The target was the anti-sigma factor antagonist from Streptomyces.

Target sequence: MPDGLEATVTHGAAQDAFVVRVGGDIDYETSSQLEEALDLAQRVGSARTVVDLSGTAFADSSILHVLLEAQRAHRASGTLMVVCGPFSDIVRRLFDVTGTEGFFVLADSVQEALELPDTASER

Starting binder sequence: DEERGEKLRELLGLDAKEKDPEKLKRHVRQYVAALRKVLGEEDTRPILENILAVAKENDAALAAIIEEILAQ

Co-folded model of the target and the binder:
């Protein structure tokens, strides 16, 4: 696994989730690593994908573009993707300035993301 | 707000200290093209409008470029 990015598949009694944690050494993390993890999430076919940004203080449009593309792909396949914090000030400002929080299902923690109903992805 | 203007460019992956207006314009066009490729024109427009609202108060050069793009 690349340093600073960790991808895991989590299986619960009521759900099957793929959890991507963005963390570790933020100075060396790239948006390409997140993109590869989210591509893997689609191939695994878990009921939901959780993107945990709680370890990320760095944010620019490259991460946003990866998340938007992944959200579009998950929506097309009918799979819930949840982006979760706690979010840094920089990540919150990225969502606020771009007005993109409405494109995502957001949660304040991985636990909250895992507990959301699957119907959050319907429509 | 000058601090919000510098953070705006950084958030968009633009050089916050870029002084060459032609380079800034090219980089903004590249940013918009990337959004359009992922989201299409319809979903990109409200994002650009939101960025423009912030840029009008904080970064006149950026605002002018985005207005031009939206007018097309």
């Amino acid at each position: 696994m690349p340093d600073g990015l960790e991808a895991t598949v989590t299986h619960g009694a009521a759900q099957d989730a793929f959890v991507v944690r963005v963390g570790g050494d933020i100075d060396y993390e790239t948006s390409s690593q997140l993109e590869e993890a989210l591509d893997l999430a689609q191939r695994v076919g878990s009921a939901r994908t959780v993107v945990d940004l709680s370890g990320t203080a760095f944010a620019d449009s490259s991460i946003l573009h990866v998340l938007l593309e992944a959200q579009r792909a998950h929506r097309a396949s009918g799979t819930l993707m949840v982006v979760c914090g706690p979010f840094s000030d920089i990540v919150r400002r990225l969502f606020d300035v771009t007005g993109t929080e409405g494109f995502f299902v957001l949660a304040d923690s991985v636990q909250e993301a895992l507990e959301l109903p699957d119907t959050a992805s319907e429509r | 707000d000058e601090e919000r203007g510098e953070k705006l460019r950084e958030l968009l992956g633009l050089d916050a200290k870029e002084k060459d207006p032609e380079k800034l314009k090219r980089h903004v066009r590249q940013y918009v093209a990337a959004l359009r490729k992922v989201l299409g024109e319809e979903d990109t427009r409200p994002i650009l409008e939101n960025i423009l609202a912030v840029a009008k108060e904080n970064d006149a050069a950026l605002a002018a470029i985005i207005e031009e793009i939206l007018a097309q």

All structures and binding effects described here were predicted by computation, and none was measured experimentally.

The first step put alanine in place of the binder's Leu11 and aspartate in place of its Asn50. Leu11, in helix 1, lay against target Arg93, Leu94 and Val97 and shared a backbone hydrogen bond with Ser61; Asn50, in helix 3, touched target Thr98. The pair was strongly disfavored by the calculation, and the starting design remained the current lead. No reliable binding pose emerged. Lost nonpolar bulk or the added charge could have been responsible.

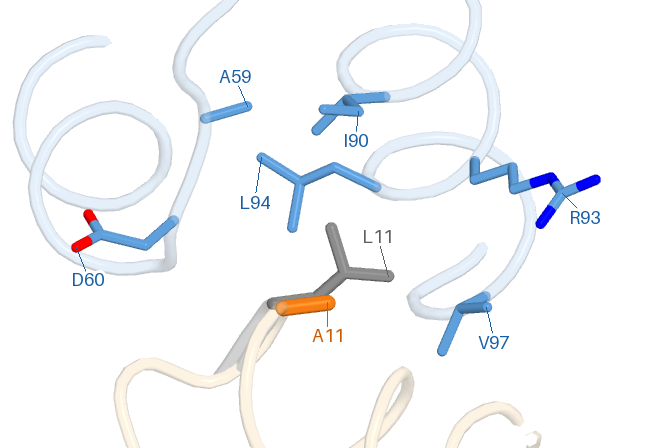
Alanine in place of Leu11 is laid onto the earlier design's pose, with the old side chain gray, the new one orange and target residues, including Arg93, Leu94 and Val97, blue. Each close-up shows one of several predicted models, with close polar atoms joined by dashes; the discussion ignores those that don't recur across predictions.

The second step put phenylalanine in place of Leu11, beside target Arg93, Leu94 and Val97. Predicted affinity decreased sharply, and the mutation was dropped. The binder could not be placed on the target with confidence. Both residues are hydrophobic, so the broad, rigid ring probably had the wrong shape for this site.

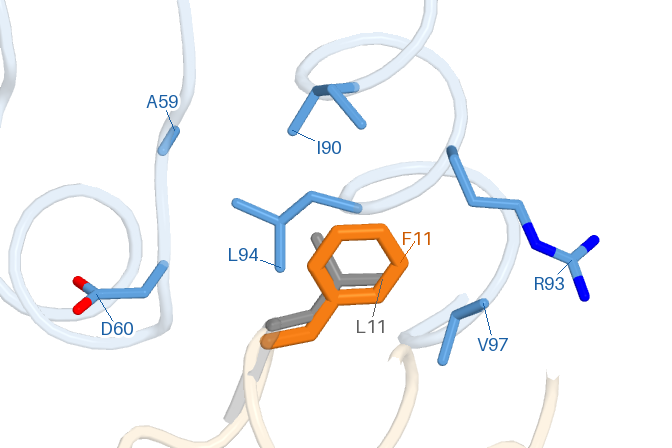
Phenylalanine in place of Leu11 is shown near target Ile90, Arg93, Leu94 and Val97.

Next came asparagine in place of Ile47, a helix 3 residue that rested on target Thr100 and Phe103. This variant was a poorer predicted binder than the current lead and was set aside. Its pose was uncertain, but a polar amide would plausibly cover the target's aromatic ring less well than a hydrocarbon chain.

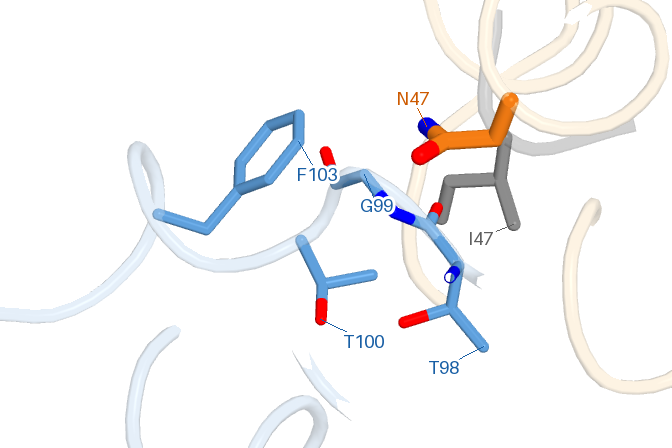
Asparagine in place of Ile47 is shown with target Thr98, Thr100 and Phe103.

Step four put phenylalanine in place of Leu35, which touched target His65 from helix 2. Predicted affinity increased greatly, and this design became the current lead. The ring reached target Leu64 and Leu68 as well as His65. Elsewhere, binder Ala34 met target His65, and binder Ile51 gained a hydrogen bond between its backbone and that of target Val97. The larger side chain apparently covered a hydrophobic patch that leucine had left exposed.

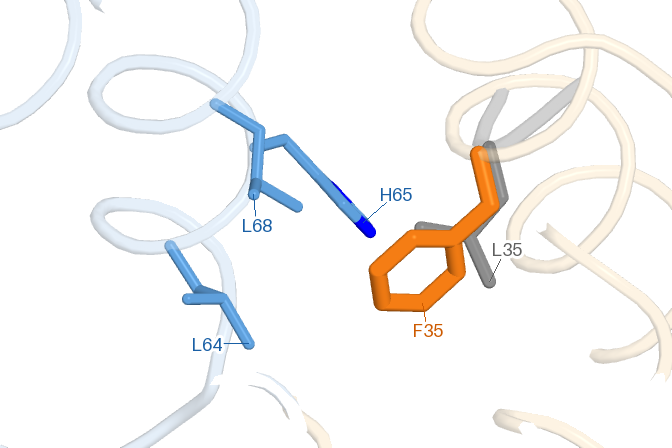
Phenylalanine in place of Leu35 is shown with target Leu64, His65 and Leu68.

In step five, histidine stood in place of Phe35, the ring lying across target Leu64, His65 and Leu68. The predicted effect was strongly negative, so phenylalanine stayed. Histidine only grazed His65 and Leu68, and binder Ala34, Leu39 and Ile47 lost contact with target His65, Phe103 and Thr98, respectively. Although also aromatic, histidine is smaller and more polar, which likely made it a poor partner for the target's leucines.

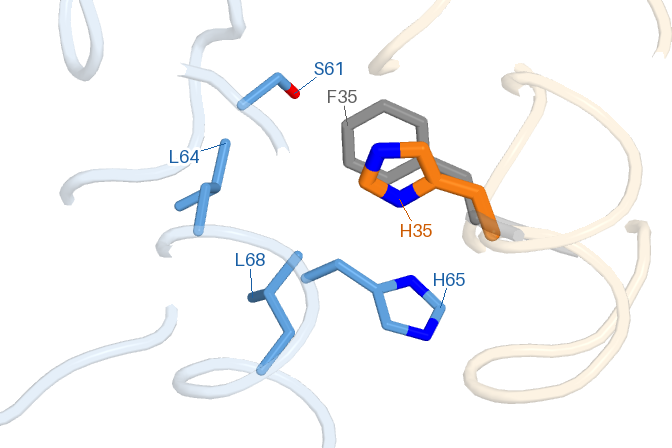
Histidine in place of Phe35 appears beside target Ser61, Leu64, His65 and Leu68.

Step six put phenylalanine in place of Leu11, this time in the design carrying Phe35, where the leucine still met target Arg93, Leu94 and Val97. The result was a much poorer predicted binder and was discarded. Again there was no dependable pose, suggesting that better packing on helix 2 could not offset a misfit on helix 1.

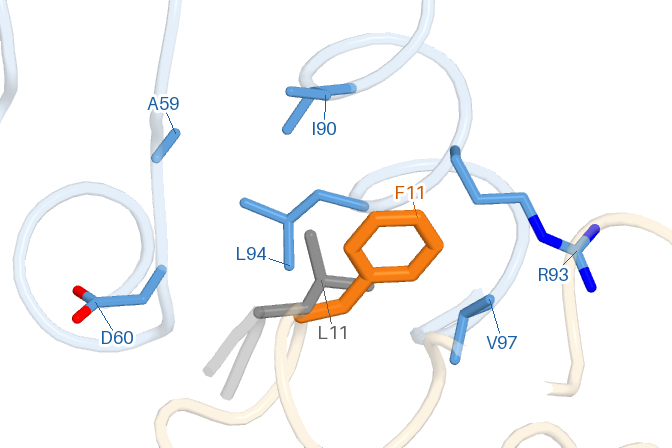
Phenylalanine in place of Leu11 appears among target Ile90, Arg93, Leu94 and Val97.

Step seven combined isoleucine in place of Leu11 with leucine in place of Ala34. Leu11 occupied the target's Arg93, Leu94 and Val97 patch, while Ala34 touched target His65 from helix 2. The calculation strongly disfavored the combination, leaving the current lead unchanged. Ile11 kept the backbone bond to target Ser61 and the contacts with Arg93 and Leu94, but both it and binder Val54 lost target Val97. Leu34 still touched His65. Uncovering Val97 may have contributed, though this step alone could not separate the mutations.

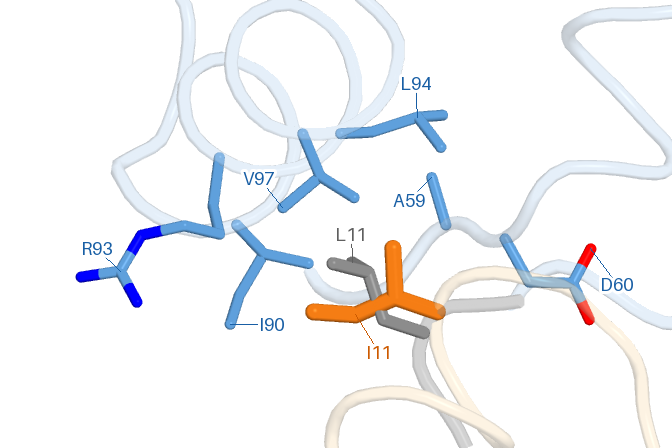
Isoleucine in place of Leu11 is drawn with target Arg93, Leu94 and Val97.

Step eight put isoleucine alone in place of Leu11, at the same target patch. Predicted affinity decreased relative to the current lead, and leucine was retained. Ile11 again held target Ser61, Arg93 and Leu94 but missed Val97. Binder Leu8 picked up Val97 and binder Asn50 reached target Gly99, while binder Leu39 lost target Phe103. Isoleucine branches nearer the backbone, which probably spoiled the fit. The milder loss here implied that Leu34 had added a penalty in the preceding pair.

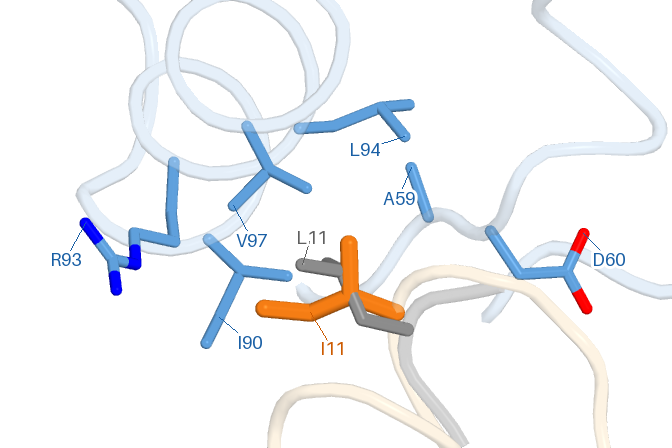
Isoleucine in place of Leu11 is shown beside target Ile90, Arg93, Leu94 and Val97.

Step nine introduced asparagine in place of Glu10, a helix 1 residue that only brushed target Asp60. Predicted affinity was essentially unchanged, and the mutation was not kept. Asn10 made glancing contact with target Phe58 and Asp60. The position was probably too peripheral for removal of its negative charge to matter.

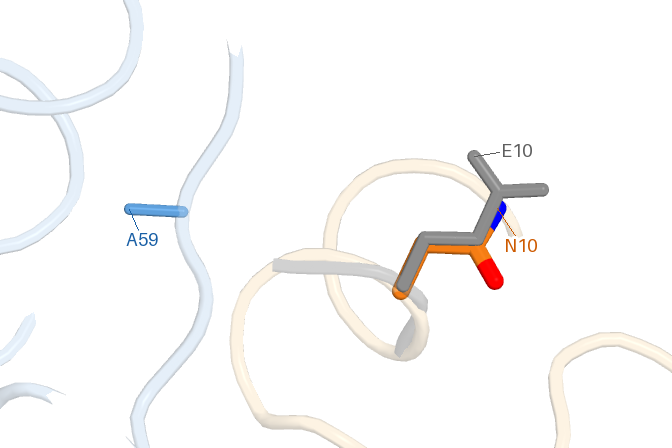
Asparagine in place of Glu10 is drawn near target Ala59.

The tenth step put serine in place of Ala34, against target His65. The predicted effect was about neutral, and the current lead kept alanine. Serine preserved the His65 contact, suggesting that a small side chain served here with or without a hydroxyl group.

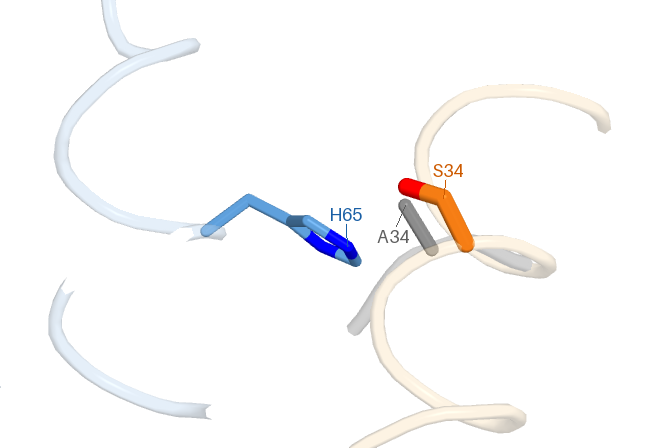
Serine in place of Ala34 is shown beside target His65.

Step eleven put methionine in place of Ile47, which in the current lead contacted target Thr98, Thr100 and Phe103. The mutation was favored by the calculation and carried forward. Met47 lay against the two threonines but no longer against Phe103. Binder Asn50 gained target Gly99, and binder Ala34 traded its packing against target His65 for a backbone hydrogen bond. Binder Tyr31 lost His65, and binder Val38 lost a backbone hydrogen bond to target Arg72. These mixed changes did not clearly explain the gain; a flexible, nonpolar chain may simply have settled more easily.

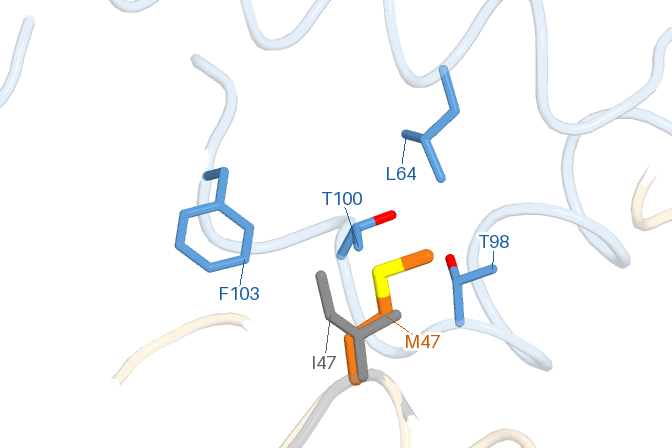
Methionine in place of Ile47 appears with target Leu64, Thr98, Thr100 and Phe103.

Step twelve paired tyrosine in place of Ala34 with valine in place of Ile51. The backbone of Ala34 was hydrogen-bonded to target His65; Ile51, in helix 3, covered target Val97 and Thr98 and bonded to the Val97 backbone. Predicted affinity decreased steeply, and neither mutation was retained. Tyr34 leaned on His65 without the hydrogen bond, while Val51 kept the contacts of isoleucine. Crowding by tyrosine or thinner packing by valine could each have contributed.

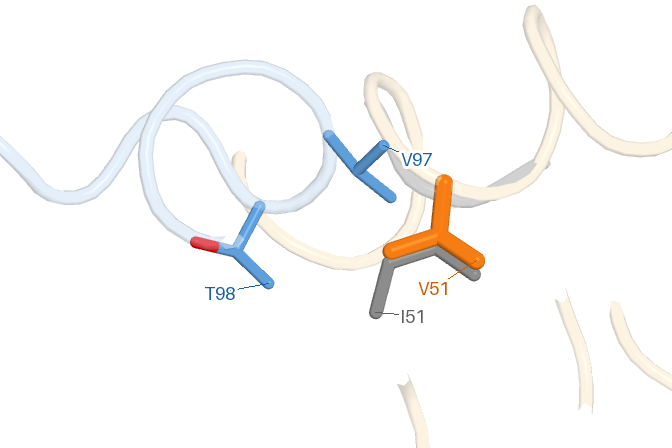
Valine in place of Ile51 is shown with target Val97 and Thr98.

Step thirteen put isoleucine in place of Phe35 and tryptophan in place of Val38, a turn apart on helix 2. Phe35 spanned target Ser61, Leu64, His65 and Leu68, and Val38 met target Leu68 and Glu69. This was a far poorer predicted binder, so the current lead stood. Ile35 scarcely reached His65. Trp38 lay against His65 and Glu69, with a hydrogen bond to Glu69 and a backbone one to target Arg72. Binder Tyr31 regained His65 as binder Ala34 lost its bond there. Neither new residue covered Leu68, a loss that the added polar contacts apparently could not repay.

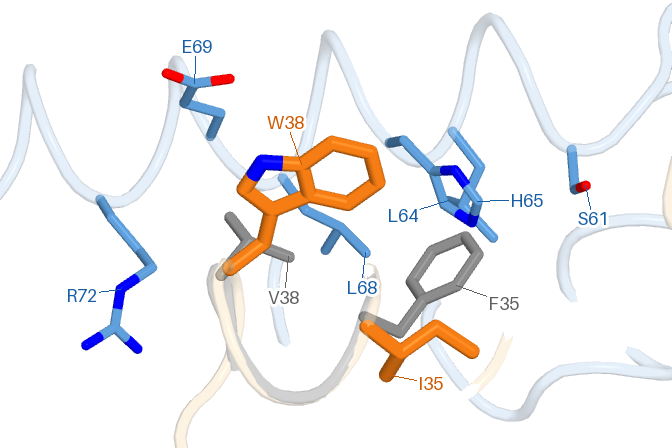
Tryptophan in place of Val38 and isoleucine in place of Phe35 are drawn with target Leu64, His65, Leu68, Glu69 and Arg72.

Step fourteen put lysine in place of Tyr31 and glutamate in place of the binder's Asn58. Tyr31, in helix 2, touched target Ser61, whereas Asn58, in helix 3, had no consistent partner on the target. The predicted effect was positive, and both mutations entered the current lead. Lys31 only skimmed Ser61, but Glu58 formed a salt bridge with target Arg93. That charge pairing was a plausible source of the gain, although neither mutation was examined alone.

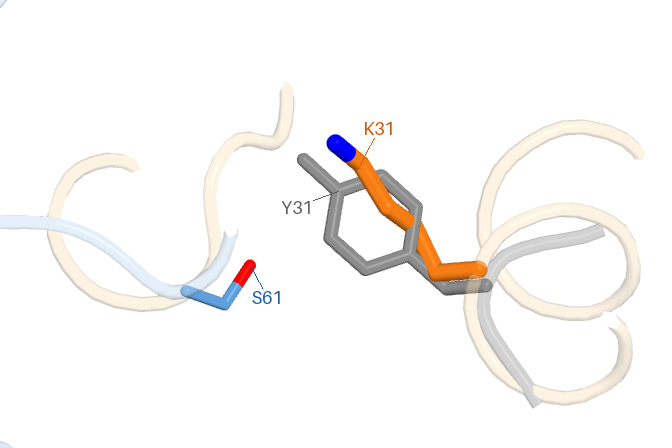
Lysine in place of Tyr31 is shown near target Ser61.

Step fifteen introduced asparagine in place of Val38, which sat against target Leu68 and Glu69. The calculation disfavored it, and valine stayed. Asn38 kept Glu69 and made a backbone hydrogen bond to target Arg72 but lost Leu68; binder Ala34 also lost its bond to target His65. The amide was probably a poor substitute for valine's methyl groups next to a leucine.

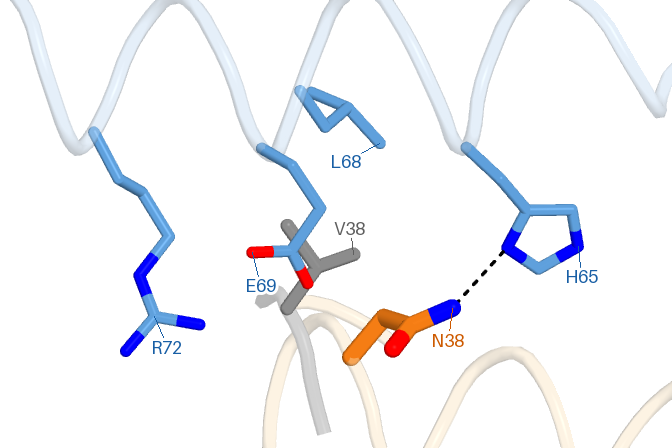
Asparagine in place of Val38 appears with target His65, Leu68, Glu69 and Arg72.

In step sixteen, histidine stood in place of Val38, again at target Leu68 and Glu69. A large decrease in predicted affinity followed, and the variant was dropped. His38 rested on target His65, hydrogen-bonded to Glu69 and made a backbone bond to Arg72. Binder Ala34 and Lys37 lost their backbone bonds to His65 and Arg72, respectively. Once more, hydrogen bonding seemed unable to replace compact nonpolar contact with Leu68.

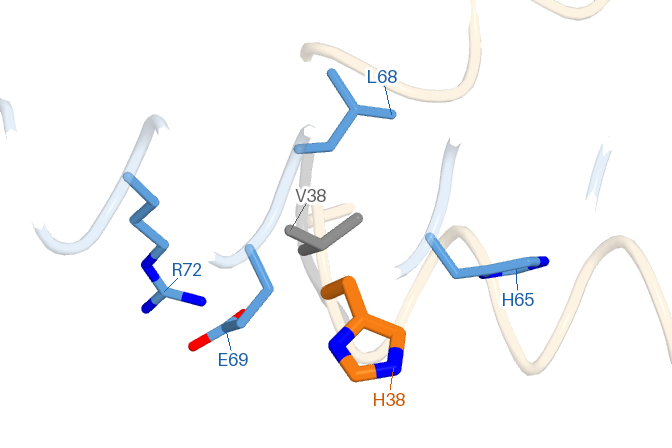
Histidine in place of Val38 is drawn beside target His65, Leu68, Glu69 and Arg72.

Step seventeen combined leucine in place of Phe35 with tryptophan in place of Val38. Together the old residues covered target Ser61, Leu64, His65, Leu68 and Glu69. The predicted effect was heavily negative, and the current lead was kept. Leu35 made no lasting target contact, Trp38 lay on His65 and Glu69, and binder Ala34 and Lys37 again lost their backbone bonds to the target. The likely cost was exposure of Leu64 and Leu68, though each mutation's share was unresolved.

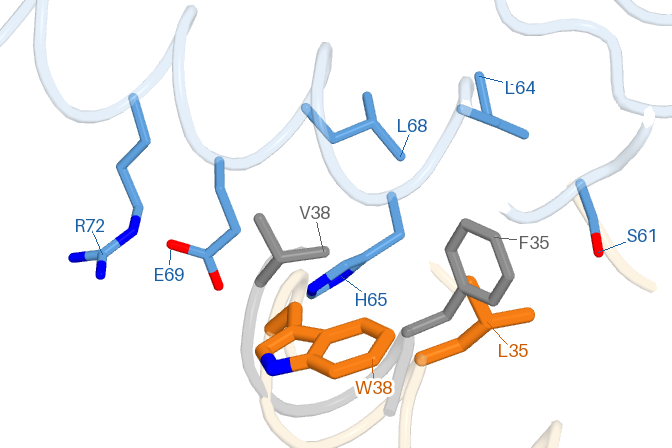
Tryptophan in place of Val38 and leucine in place of Phe35 are shown with target Leu64, His65, Leu68 and Glu69.

Step eighteen put arginine in place of Glu10, which lightly touched target Asp60. The calculation showed no clear preference, and glutamate remained. Arg10 merely brushed target Phe58 and Asp60. Even reversing the charge near an aspartate did little, consistent with a position on the exposed rim of the interface.

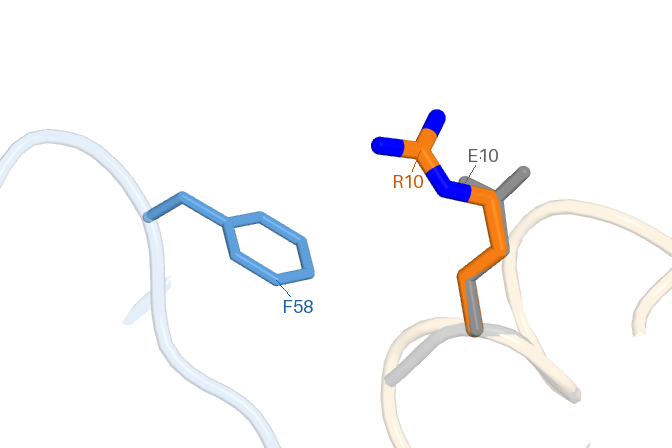
Arginine in place of Glu10 is shown near target Phe58.

The best design overall was that of step fourteen, a far better predicted binder than the start, with a confidently modelled interface. It carried lysine in place of Tyr31, phenylalanine in place of Leu35, methionine in place of Ile47 and glutamate in place of Asn58.

Final binder sequence: DEERGEKLRELLGLDAKEKDPEKLKRHVRQKVAAFRKVLGEEDTRPMLENILAVAKEEDAALAAIIEEILAQ

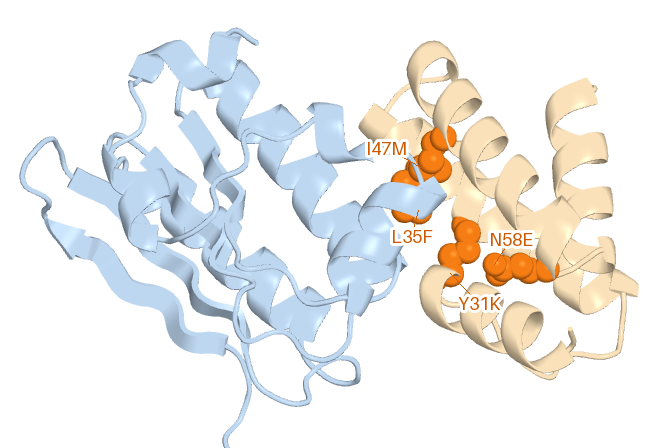
The whole final complex is shown with the target pale blue, the binder pale orange and the side chains that differ from the start as orange spheres.

For this target, the predictions favored closely fitted nonpolar side chains on all three binder helices. Helix 1 did best with leucine at position 11, against target Ile90, Arg93, Leu94 and Val97, its backbone bonded to Ser61. Helix 2 did best with phenylalanine at 35, across target Leu64, His65 and Leu68, compact valine at 38 and a small residue at 34. On helix 3, methionine was preferred at 47, beside target Thr98 and Thr100, while binder Ile51 and Val54 covered target Val97. Glutamate at binder position 58, facing target Arg93, was favored together with lysine at 31, and position 10 tolerated negative, neutral and positive side chains.

The predictions argued against reshaping the binder's Leu11, placing polar residues at 35, 38 or 47 and, less certainly, adding bulk at 34 or 38. Every variant that gave up packing against target Leu68 from position 35 or 38 was a poorer predicted binder, even when it gained hydrogen bonds nearby.